# Side-chain replacements in a nanobody against a RelE/ParE family toxin

The target is a type II toxin-antitoxin system RelE/ParE family toxin from Actinomycetes: MVWKIEYSPRVVKAFKKDLDHEIVRRMVAKLEEAAALDDPTEMAKPMQGGLKGLWSYRIAGGYRVIADVQPDRLVILAVDAGPRRSVYER

The starting nanobody (VHH) is: QWQLVESGGGLVQAGGSLRLSCTASGFALYLLHVGWYRQTAGNEREWVAWITREGSTNYADSVKGRFTISRDNAKNTVYLQMNSLKPEDTAVYYCAAGFNSNRGPDDIDYWGQGTPVTVSS

Here is the predicted structure of the unmutated complex.
Amino acid sequence: MVWKIEYSPRVVKAFKKDLDHEIVRRMVAKLEEAAALDDPTEMAKPMQGGLKGLWSYRIAGGYRVIADVQPDRLVILAVDAGPRRSVYER
Amino acid sequence: QWQLVESGGGLVQAGGSLRLSCTASGFALYLLHVGWYRQTAGNEREWVAWITREGSTNYADSVKGRFTISRDNAKNTVYLQMNSLKPEDTAVYYCAAGFNSNRGPDDIDYWGQGTPVTVSS
């Protein structure tokens, strides 16, 4: 399977304006690693509550990427990214 | 600060060649999909060539077989080799980069300043 990574406008804004370059690199690398799997969610934790149906990828340094993993399109859509507390406290 | 800087433009006779370079500073270009656009006076920017983060290439029909896009991630640089140049290739050439693979101008996250290319007959 060939998974494609897409980044929402919210995540692109965070990459450009809010997150350190090294953190962005780690986030992109983590999603590329996930995209190489047959099932990208094997590397992620399922979200609960109001974010049910989304997946959290842990990034070293206390960061997270929240993704909508869409098997029908073979797309990992990054919908939020940032420090753990900010992506859970919306 | 994040910048894309083009170089290699200039004046060349029809049939000649030029190699454009686009170098990024302040970020790692290998994280991005990168392409070239061109613009003539009074017209919108026209997509020319695209290279994905993974290395796949695509070209506008008007340049297929004459232009080659490539990337050198170690030098943080993308190239456009332009062969068999024609007067209609005269334009300002812009380097463009984005996190997503879409090629529409609104999907581009970073633009260079542009480098002019003039092809004389």

The site spans target helix residues, including V12, F15, K16, H21, V24, R25, V28 and E32, and a loop and strand from V2 to Y7. At the start, the binder's CDR1 rests on target R25 and V28, CDR2 faces E32, and CDR3 covers Y7, V12, F15 and K16. Numbering is sequential along each chain, with no antibody scheme.

All structures, and the binding outcomes drawn from them, are computed rather than measured.

## N100W

Mutant N100W has greatly diminished predicted binding. In CDR3, N100 lies against target Y7 and hydrogen-bonds to its backbone, while the mutant cannot be placed reliably on the target. Tryptophan is probably too bulky to reproduce that close polar contact. The starting design remains the running best.

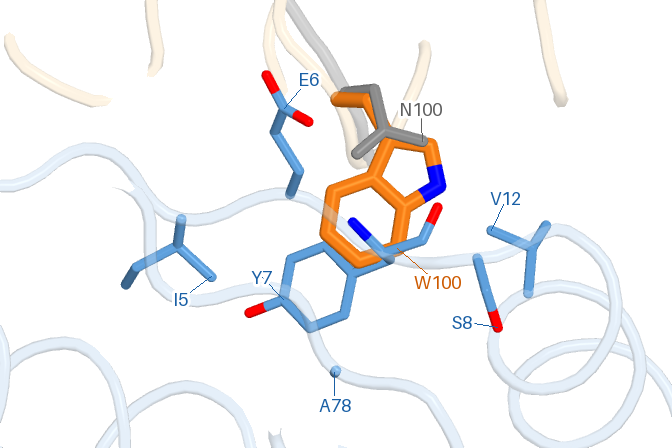
N100W, laid onto the earlier design's pose, with the old side chain gray, the new one orange and target residues including E6, Y7 and S8 blue. The close-ups each come from a single predicted structure, whose polar contacts are dashed; the text counts only contacts that most of the models share.

## Y110F

Incorporating Y110F is predicted to boost affinity, and it joins the running best. Either ring at this CDR3 position rests on target K16, so the hydroxyl appears dispensable. Binder G26 also gains a backbone hydrogen bond to target H21, which may reflect a small change in seating.

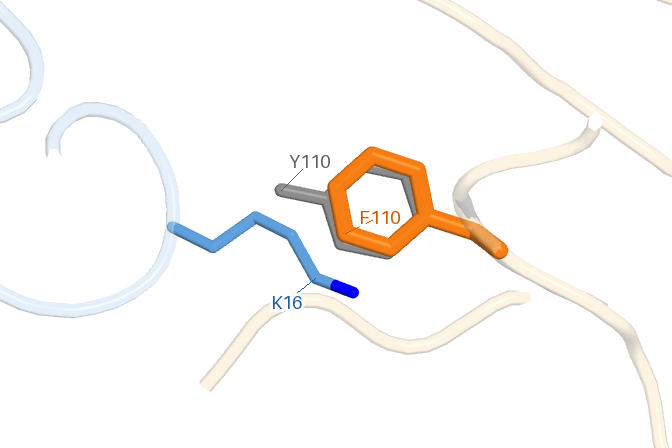
Y110F beside target K16.

## E54R

Mutant E54R is classed as affinity-reducing in the prediction. In CDR2, E54 sits near the like charge of target E32, and arginine turns that pairing into a salt bridge. This looks favorable, so the contacts don't explain the loss. The running best keeps E54.

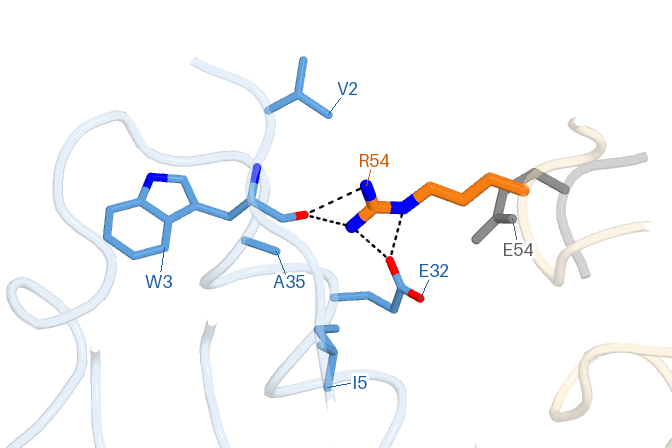
E54R with target W3, I5 and E32.

## R53F

When it comes to R53F, modelled binding gets worse. Phenylalanine still touches target E32 but gives up this CDR2 arginine's salt bridge. That plausibly leaves the target's acid close to binder E54 with no compensating charge. R53 stays.

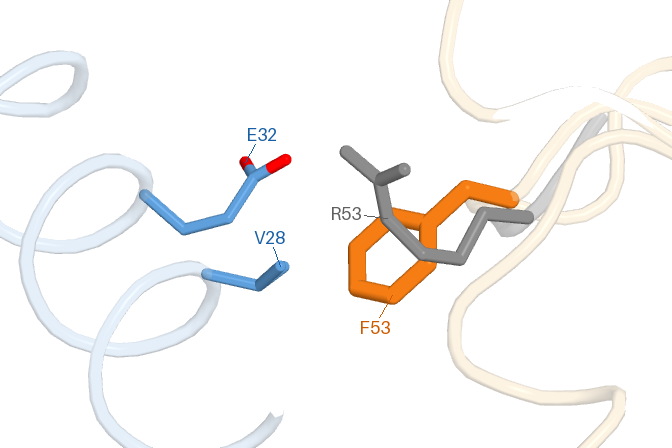
R53F with target V28 and E32.

## N102P

With N102P, predicted binding is essentially preserved. N102 in CDR3 only grazes target K4, and proline finds no lasting contact, so little seems to be at stake. The replacement is not carried forward.

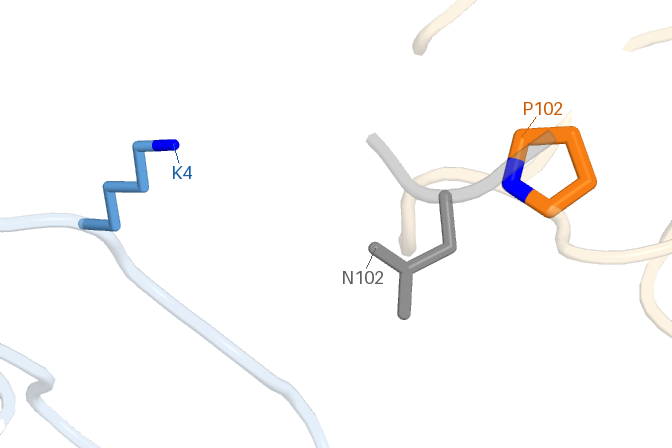
N102P near target K4.

## G26Y/L31I/G98A

Incorporating G26Y/L31I/G98A is expected to boost affinity, and all three enter the running best. In CDR1, Y26 keeps the backbone hydrogen bond to target H21, while I31 contacts target V28 where leucine reaches both R25 and V28. Position 98 in CDR3 makes no consistent contact before or after.

Elsewhere, binder D109 now leans on target K16, and binder E54 is no longer close to target E32. This mutant alone cannot tell us which replacement deserves the credit.

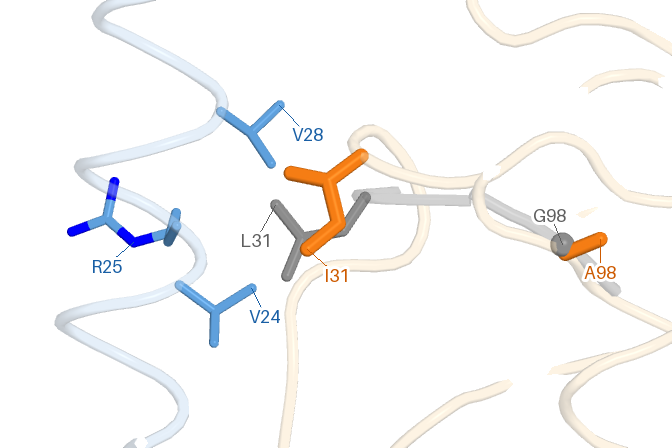
L31I and G98A with target V24, R25 and V28.

## N100W in the updated background

The computed classification for N100W is strongly affinity-reducing. Asparagine's packing and hydrogen bond to the target Y7 backbone again give way to a complex with no dependable arrangement. Seeing this in two backgrounds suggests a local constraint, and N100 stays.

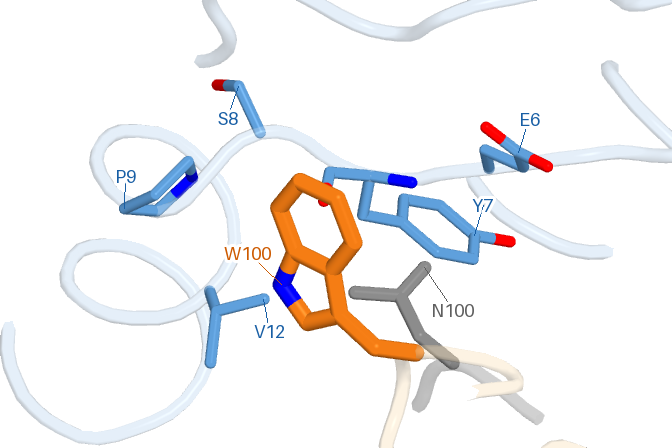
N100W with target E6, Y7, S8, P9 and V12.

## F99Y

As for F99Y, predicted binding gets worse. Both CDR3 rings nestle among target Y7, V12, F15 and V24, but the mutant loses a contact between binder W2 and target H21. A hydroxyl is probably costly to bury in such a hydrophobic patch. F99 is retained.

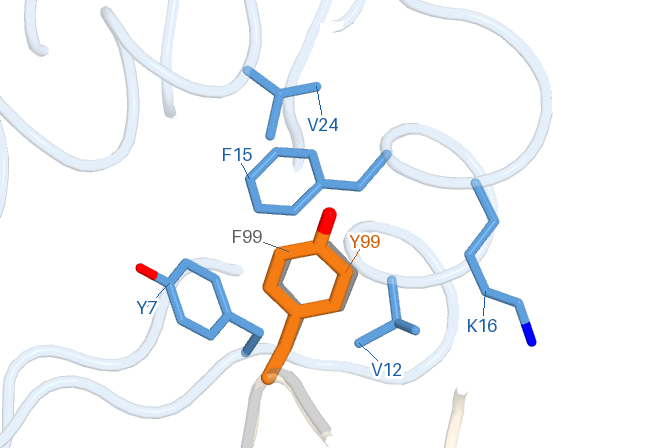
F99Y among target Y7, V12, F15, K16 and V24.

## E54R in the updated background

Mutant E54R now shows enhanced predicted binding and becomes the running best. E54 has no stable partner here, whereas R54 forms a salt bridge with target E32 and hydrogen-bonds to the backbone of target W3. Binder R53 also picks up target V28.

The earlier E54R mutant has the salt bridge too, so the difference may lie in these extra contacts. A replacement's value can depend on the rest of the binder.

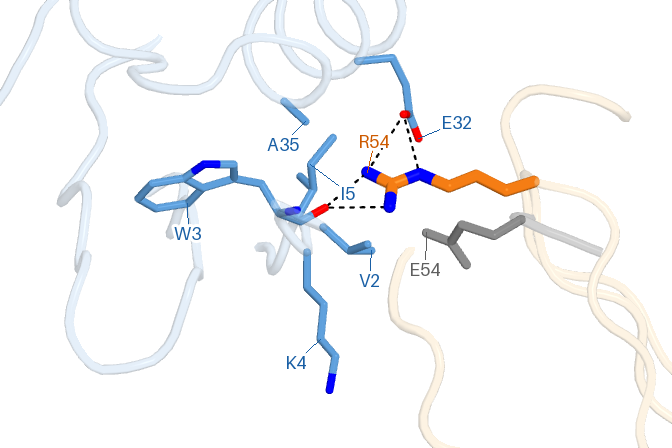
E54R with target W3, K4, I5 and E32.

## R54L

Incorporating R54L is predicted to reduce affinity sharply. Leucine's side chain can supply neither the salt bridge to target E32 nor the hydrogen bond to target W3, and it establishes no packing in exchange. R54 stays.

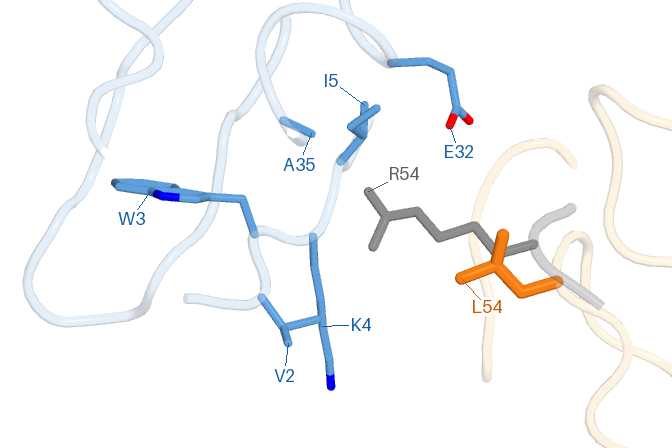
R54L with target W3, E32 and A35.

## Y26G

Reverting with Y26G comes out as affinity-reducing in the model. The backbone hydrogen bond to target H21 fades to a glancing contact. Glycine makes that bond in an earlier background, so its flexibility may simply make the contact less dependable. Y26 is kept.

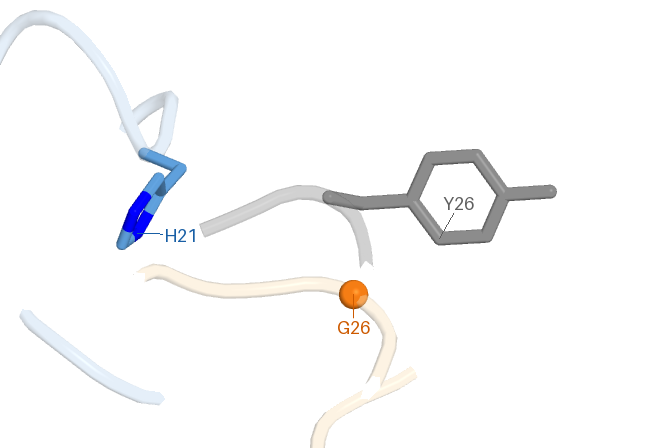
Y26G beside target H21.

## Y30V

When it comes to Y30V, predicted binding stays about where it was. This CDR1 tyrosine only brushes target R25, and valine has no regular partner, suggesting a peripheral position. The running best keeps Y30.

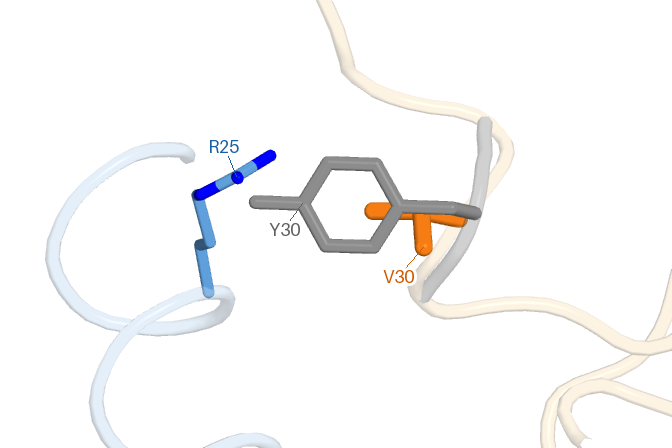
Y30V near target R25.

## A28P/R54E/A98G

Mutant A28P/R54E/A98G has diminished computed binding and is set aside. P28 in CDR1 presses on target R25, which alanine hardly reaches, but E54 loses arginine's bonds to target W3 and E32. Position 98 still has no steady partner. Binder I31 also loses target R25, and binder R53 loses target V28. Given R54L, removing the arginine is a likely contributor, though the three effects are not separated.

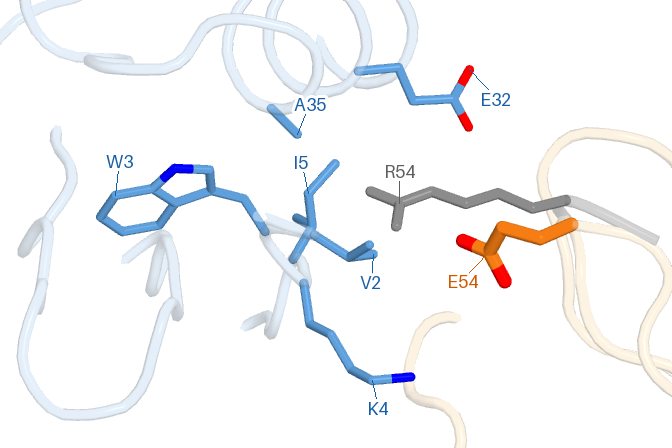
R54E from the triple mutant, with target W3, I5 and E32.

## R53I

Incorporating R53I boosts modelled affinity, and it is carried forward. Arginine contacts target V28 and forms a salt bridge with E32, while isoleucine merely rests against E32, so contacts alone don't explain the gain. With binder R54 now pairing with that acid, a second positive charge may be unnecessary. R53F differs in both shape and background, so it offers no clean comparison.

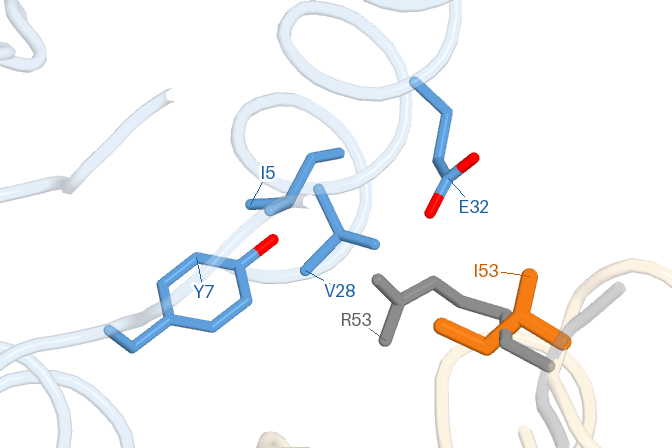
R53I with target I5, Y7, V28 and E32.

## Y26H

Mutant Y26H is classed as roughly affinity-neutral in the prediction. In this background Y26 only skims target H21. Histidine restores the backbone hydrogen bond without a clear benefit, so that bond alone seems not to be decisive. Y26 remains.

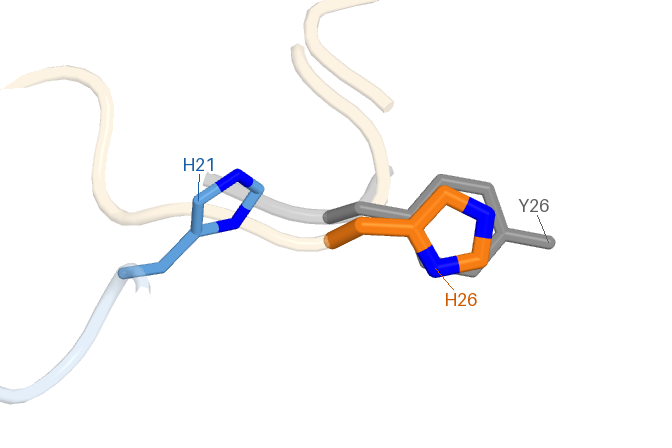
Y26H beside target H21.

## I31L

With I31L, predicted binding gets much worse. Both isomers lie against target R25 and V28, and binder Y26 even gains packing on target H21, so the contacts don't account for the drop. Isoleucine's beta branch may fit the helix surface or support CDR1 better. I31 stays.

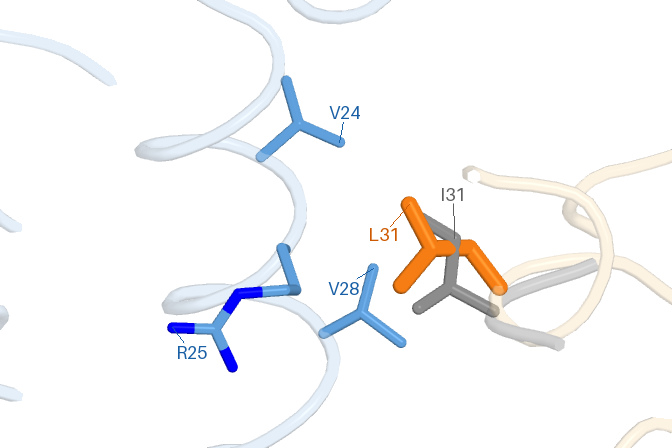
I31L with target V24, R25 and V28.

## The overall best and what this target wants

The best design carries G26Y/L31I/R53I/E54R/G98A/Y110F. It has a confidently modelled interface and is predicted to bind far better than the start.

Its sequence is: QWQLVESGGGLVQAGGSLRLSCTASYFALYILHVGWYRQTAGNEREWVAWITIRGSTNYADSVKGRFTISRDNAKNTVYLQMNSLKPEDTAVYYCAAAFNSNRGPDDIDFWGQGTPVTVSS

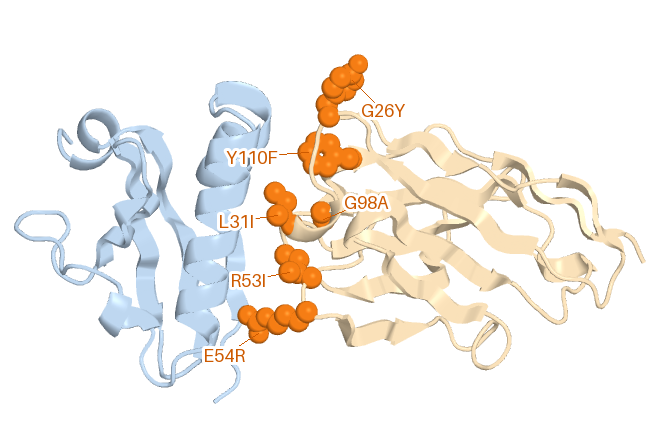
The final complex, with the target pale blue, the binder pale orange and side chains that differ from the start as orange spheres.

In CDR3, the predictions favor phenylalanine at 99 against target Y7, F15 and V24, a compact asparagine at 100 for the Y7 backbone, and D109 and F110 against target K16. In CDR1, they favor isoleucine at 31 on target R25 and V28, while binder F27 and A28 engage target H21. In CDR2, they favor arginine at 54, provided it reaches both target E32 and the W3 backbone, with isoleucine beside it at 53.

The predictions argue against tryptophan at 100, tyrosine at 99 and, in the later backgrounds, leucine at 31 or 54 and glycine at 26. They tolerate histidine at 26, valine at 30 and proline at 102.